Designing a nanobody against a flavodoxin family protein

Our target is a flavodoxin family protein from Erysipelotrichaceae: MKYAVLFDSRTGNTAQIADEIRGTLTQERCVGFGLQPLTQPADVVFLGSWCDRGGFSEAMKKIIADIHHQKVALFATCGYGMERAYFQRIEAKLREQAGDNEVVACFVCQGKMPITVRRRYEELLKDEKMKDAARSMIANFDHALSHPDETDLKQAEAFALRVAAAVDPI

We start from this nanobody, numbered sequentially along its chain: EVQLVESGGGQVETGGSLRLSCQASGSTGRIKIMAWFRQRPGKEREFVATIRSSDDRPTYGSSVKGRFTISRDNAKSTVYLQMNSLKPEDTAVYYCYATTKSRNSWGQGTQVTVSS

The two are predicted to dock like this:
């Protein structure tokens, strides 16, 4: 099985998942890795980014726009991770953004956010109207600090193997 | 190149147990991951269990967790799947899978049939 792992990572969360995918699969069969166009034929293309407004980043959307009638596997890392239903909504949005490609599998997990995000939430604590929302955002930020964690990496391994089962001929 | 041979399939009643074996030969020292997959009648092939050779740490599919156990015998280059509390839904062809840095390999499969 020839594959590529194309991804947009700003703080390392998505790159950590991309590294686990390639580490699970046959590395010499990887025909592309990083934020780049698909330049070689592949049996499946892994497409990933950080979550931008509940979907792929703009850089990843540009890469996807030039990929057509391709088997793809979608992944993302999101700062919000306090509820399972949120991840399901992200998965639905990623599938929508895949266009005319055949989506084989999808994987979403939480990722850590930069400290500047927490500082913004802390400033919102000063606003009585925003105080409860700010506390919830800070709780989510603190929960995200350990992510992607070992469980997330095991799930990324399982995701890569599900794709192999769907794509790799016996 | 790695060659995989499964054994231990057969017919068993609901609630029974089977132990599958997968023996690897060839360039077995380069194996990164050994895994079991299955294909149920009319279904796509699905992940069952994996074991990574670097740390022997297992991962299971949700439908088999708590009932199936993957293990490895390095001296014999063999991976086992202990299947307990078998259900009719476990009826499938079970495939051994191995990944090296340069190649992936499939076994030919072994039939498991769980009767009512």

Every structure and every effect on binding here is computed rather than measured.

Step 1. We begin in the binder's CDR3 loop with tyrosine 97 to tryptophan. The tyrosine only grazes the target's Leu161, Ala164 and Asp168. Carrying tryptophan, the binder is predicted to attach far less firmly, so the starting design remains the running best. No reliable pose emerges, though the larger ring may simply not fit.

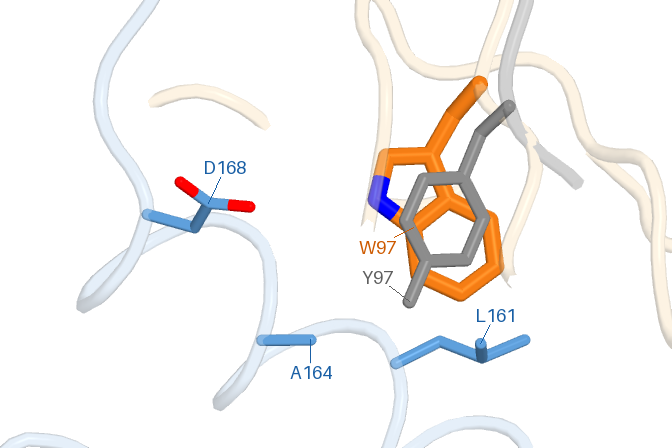
Tyrosine 97 to tryptophan, with the old side chain in gray, the new one in orange, and target residues Leu161, Ala164 and Asp168 in blue. These views use one predicted model apiece and draw its polar contacts as dashes; some don't hold up in repeat predictions, and the text doesn't count them.

Step 2. At the same lightly touching position comes tyrosine 97 to asparagine. As long as asparagine is included, the binder is expected to underperform the running best by a wide margin. Its placement is again uncertain. Perhaps the tyrosine fills space that a small polar side chain leaves empty.

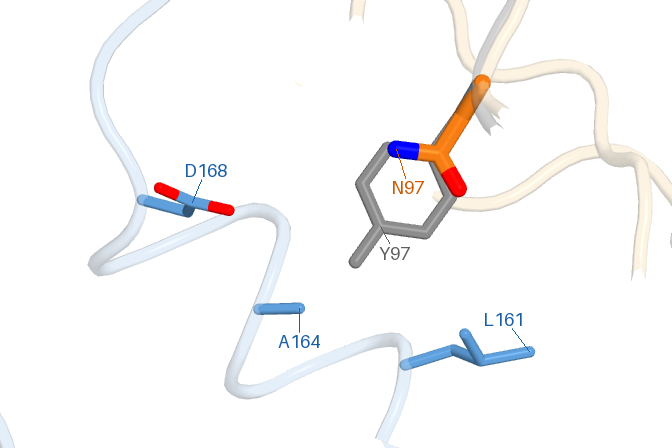
Tyrosine 97 to asparagine, laid onto the earlier design's pose beside target Leu161, Ala164 and Asp168.

Step 3. Further along CDR3, take lysine 101 to arginine. The lysine's backbone hydrogen-bonds to the target's backbone at Gln27 and Glu28. Should this substitution be made, recognition is predicted to improve, and we carry it forward. Arginine keeps the backbone pairing while lying against Glu28 and forming a salt bridge with it, which plausibly explains the gain.

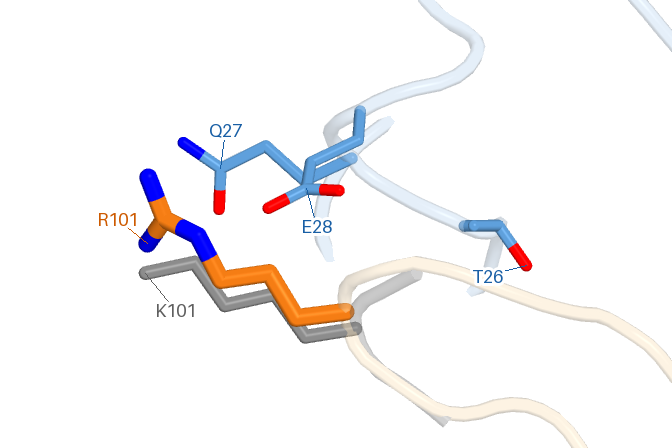
Lysine 101 to arginine, with target Thr26, Gln27 and Glu28.

Step 4. Now to CDR2 and proline 58 to leucine. The proline just brushes the target's Lys154. When leucine is introduced, modelled binding is improved, giving a new running best. The backbone at 58 now hydrogen-bonds to Lys154, although binder Ile33 loses touch with target Thr24, and binder Arg52 loses its salt bridge to target Glu157. Removing proline's rigid ring may let the backbone settle more favorably.

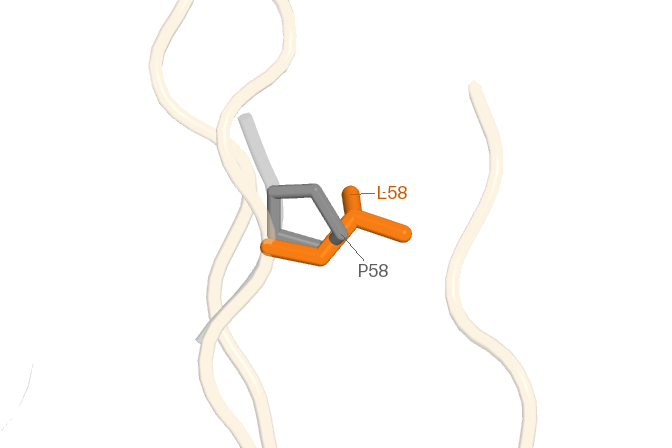
Proline 58 to leucine, with no target residue close enough to draw.

Step 5. Next door is arginine 57 to tryptophan. In the running best, this arginine forms salt bridges with the target's Glu20 and Glu157 and rests against Lys154. The tryptophan variant shows greatly reduced predicted binding and is dropped. It cannot be placed with confidence, but a neutral ring presumably cannot replace a positive charge between acidic residues.

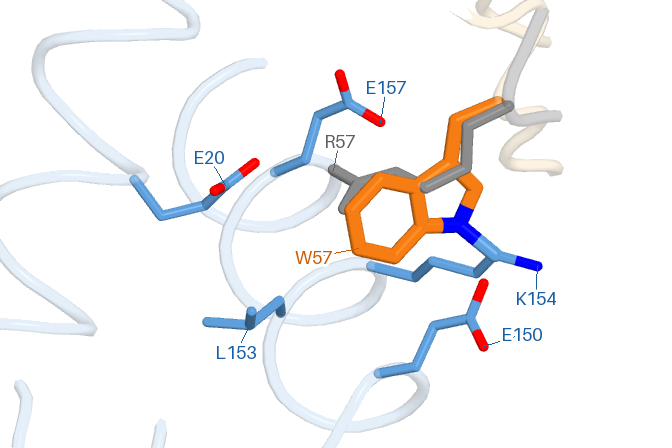
Arginine 57 to tryptophan, among target Glu20, Glu150, Leu153, Lys154 and Glu157.

Step 6. Back in CDR3, consider threonine 100 to isoleucine. The threonine hydrogen-bonds through its backbone to the target's Thr26. Introducing isoleucine sharply decreases computed affinity, so threonine stays. There is no dependable pose, and a backbone contact alone does not explain the loss. The threonine may help shape the loop.

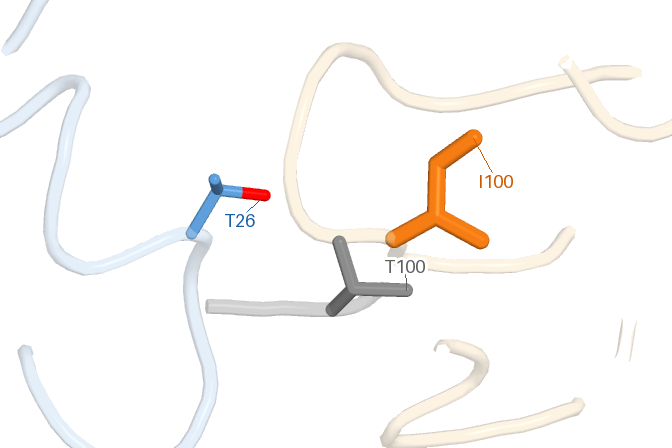
Threonine 100 to isoleucine, beside target Thr26.

Step 7. In CDR2, we have threonine 59 to lysine. The threonine leans on the target's Lys154 and hydrogen-bonds to Glu157. Carrying lysine, the binder is expected to attach much less firmly, and the running best stands. The lysine lies against target Lys154 and Ala158, but the bond to Glu157 disappears, as does binder Leu58's backbone bond to Lys154. Those losses, with like charges now side by side, are the likely cause.

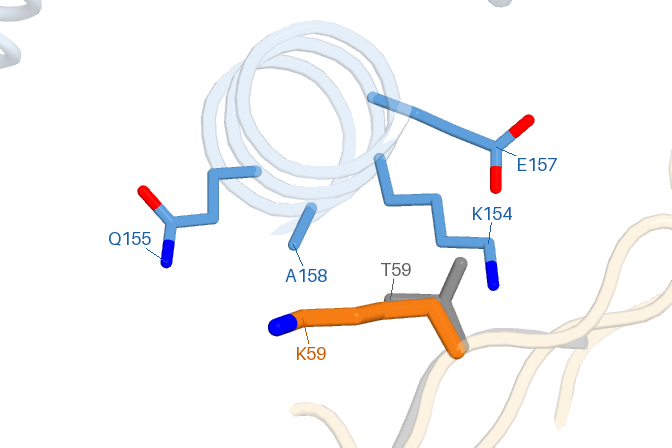
Threonine 59 to lysine, with target Lys154, Gln155, Glu157 and Ala158.

Step 8. Also in CDR2 is serine 53 to leucine. The serine has no lasting contact with the target. With leucine included, the binder is predicted to track the running best closely, so serine stays. Leucine makes no consistent contact either, which probably explains the indifference, although binder Ile33 again meets target Thr24.

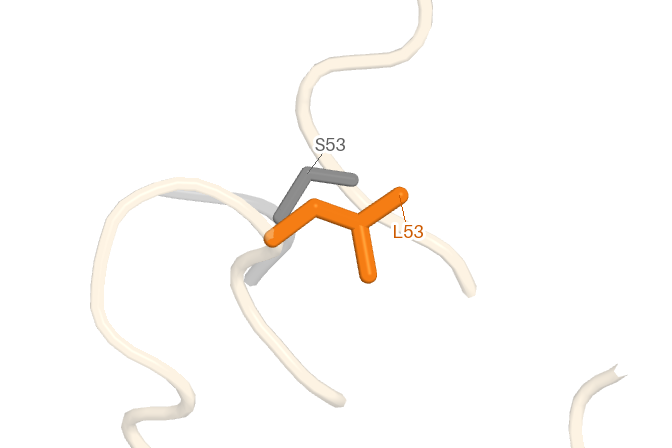
Serine 53 to leucine, with no target residue near enough to show.

Step 9. We return to the residue bridging target Glu20 and Glu157, with arginine 57 to asparagine. Should this substitution be made, modelled recognition deteriorates severely, and we keep arginine. No trustworthy pose results. Asparagine can hydrogen-bond, but it is short and uncharged, so polarity alone seems insufficient.

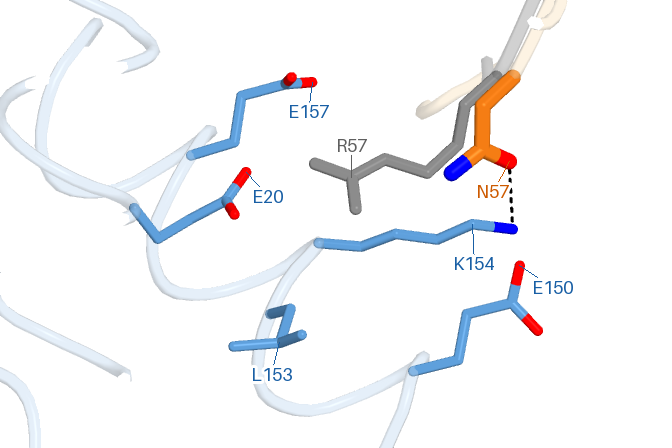
Arginine 57 to asparagine, among target Glu20, Glu150, Leu153, Lys154 and Glu157.

Step 10. Now a reversal, arginine 101 to lysine. Beyond its backbone pairing, the arginine here hydrogen-bonds to target Gln27 and has its packing and salt bridge with Glu28. When lysine is restored, predicted binding is essentially unchanged, and the running best retains arginine. Only the backbone pairing survives, while binder Ile33 gains contact with target Thr24 and Glu157. That may compensate, or arginine's advantage may be smaller with Leu58 present.

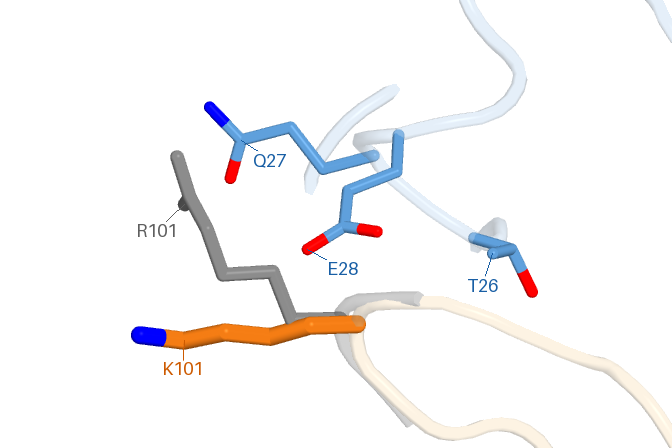
Arginine 101 to lysine, with target Thr26, Gln27 and Glu28.

Step 11. Next is arginine 57 to methionine. Recall that this arginine rests on target Lys154 as well as pairing with the glutamates. The methionine variant shows far weaker computed binding and is set aside. Its pose is unresolved. Methionine is long and flexible but neutral, which again points to charge as the missing ingredient.

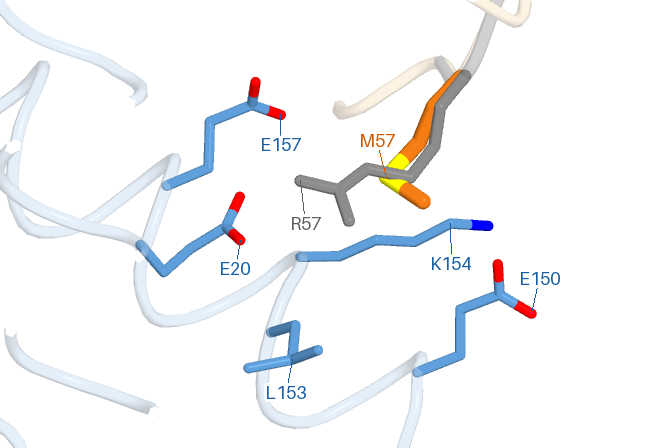
Arginine 57 to methionine, among target Glu20, Glu150, Leu153, Lys154 and Glu157.

Step 12. In CDR3, tyrosine 97 to aspartate replaces the ring that skims target Leu161, Ala164 and Asp168. Introducing aspartate greatly decreases predicted affinity, so tyrosine stays. We have no reliable contacts to inspect. Repulsion from Asp168 could contribute, but neutral replacements also fare badly, suggesting that tyrosine's particular size and shape matter.

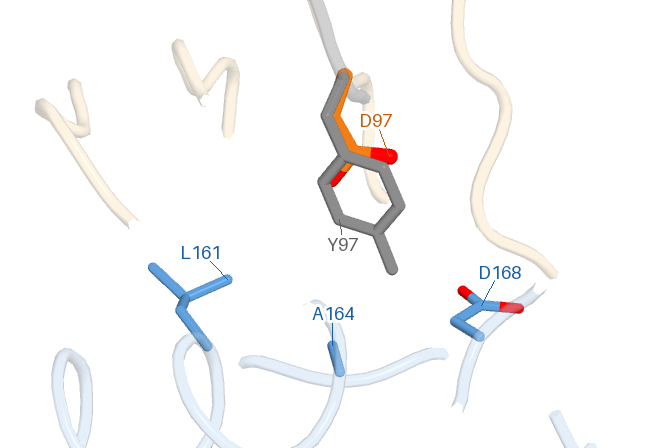
Tyrosine 97 to aspartate, laid onto the earlier design's pose beside target Leu161, Ala164 and Asp168.

Step 13. Toward the end of CDR3 comes asparagine 104 to alanine. The asparagine hydrogen-bonds to the target's Asp168. Carrying alanine, the binder is predicted to attach more firmly, and this becomes the running best. Alanine scarcely reaches target Thr26 and Asp168, and binder Arg103 loses its backbone bond to Thr26. The contacts do not explain this gain; a smaller side chain might let the loop sit more comfortably.

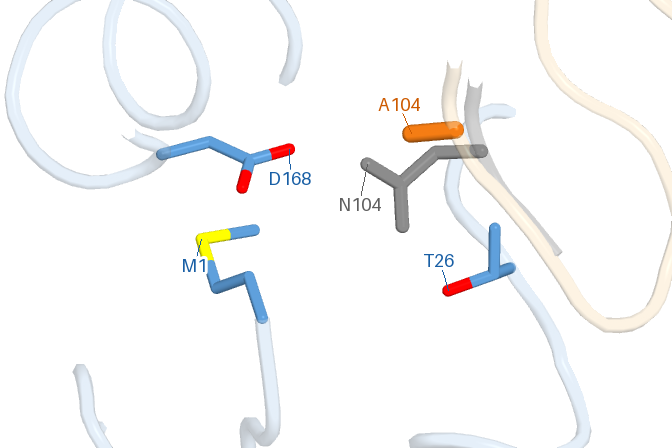
Asparagine 104 to alanine, with target Met1, Thr26 and Asp168.

Step 14. In the same loop, take threonine 99 to isoleucine. The threonine hydrogen-bonds to the backbone of target Thr24. As long as isoleucine is included, the binder is expected to outbind the running best, so we adopt it. Isoleucine nestles against target Leu25 and Thr26. Binder Ile33, Phe47 and Arg101 gain packing with target Leu161, Arg162 and Glu28 respectively, while binder Arg45 loses its packing with Ala165 and its bond to Asp168's backbone. Closer nonpolar contact apparently outweighs the lost hydrogen bonds.

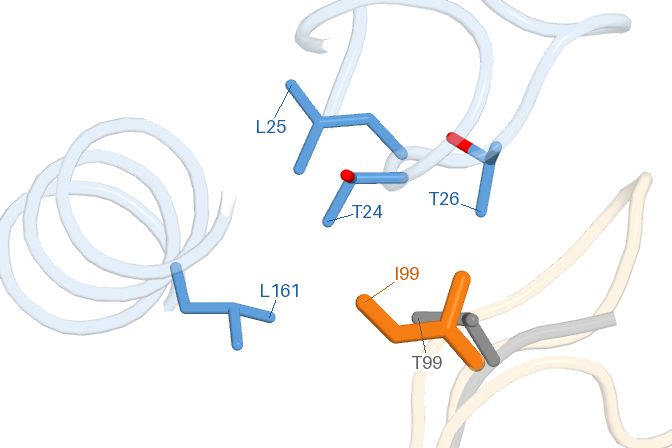
Threonine 99 to isoleucine, with target Thr24, Leu25, Thr26 and Leu161.

Step 15. In CDR2, consider threonine 50 to valine. The threonine sits against the target's Leu161. Should this substitution be made, predicted recognition continues about unaltered, and threonine stays. Valine touches target Glu157 as well as Leu161, and binder Tyr97 gains a hydrogen bond to target Asp168. The two side chains have similar shapes, so the hydroxyl is probably dispensable.

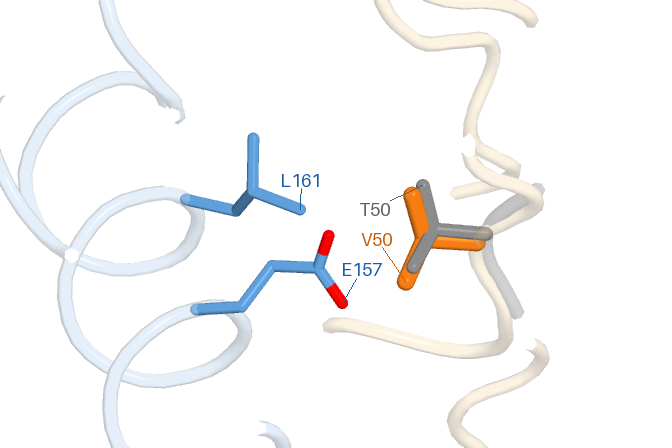
Threonine 50 to valine, beside target Glu157 and Leu161.

The best design overall comes from step 14. It carries lysine 101 to arginine, proline 58 to leucine, asparagine 104 to alanine and threonine 99 to isoleucine. Its interface is confidently modelled, and it is predicted to bind far better than the starting design.

Here is its sequence: EVQLVESGGGQVETGGSLRLSCQASGSTGRIKIMAWFRQRPGKEREFVATIRSSDDRLTYGSSVKGRFTISRDNAKSTVYLQMNSLKPEDTAVYYCYAITRSRASWGQGTQVTVSS

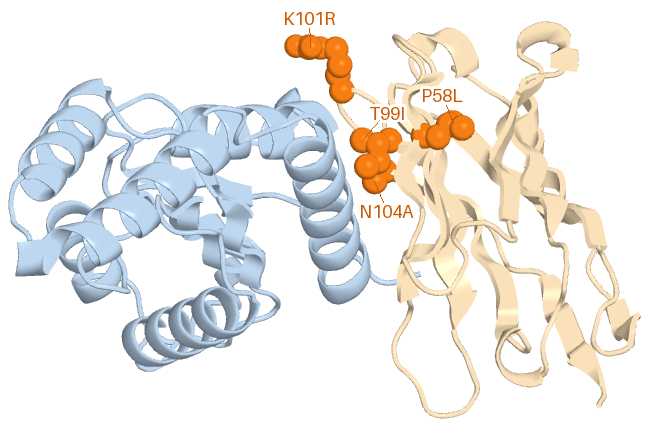
The whole final complex, with the target pale blue, the binder pale orange, and side chains that differ from the start as orange spheres.

So what does this target want? In CDR2, the predictions favor a long, positive side chain, Arg57, facing the target's Glu20, Glu150 and Glu157, with binder Arg52 also pairing with Glu20. Beside it they favor leucine over proline at 58 and a small hydrogen-bonding threonine at 59.

In CDR3, they favor Tyr97 against target Leu161, nonpolar Ile99 against Leu25 and Thr26, threonine at 100 and a small alanine at 104. Position 101 pairs its backbone with target Gln27 and Glu28, and arginine there matches or beats lysine. The binder's framework residues Phe37, Phe47, Tyr95 and Trp106 cover the target's nonpolar stretch around Leu161, Ala165 and Ile170, though no step tests them.

Leucine at 53 and valine at 50 make little computed difference. The predictions weigh heavily against a neutral residue at 57, lysine at 59, isoleucine at 100, and exchanging Tyr97 for a bulkier ring or a small polar side chain.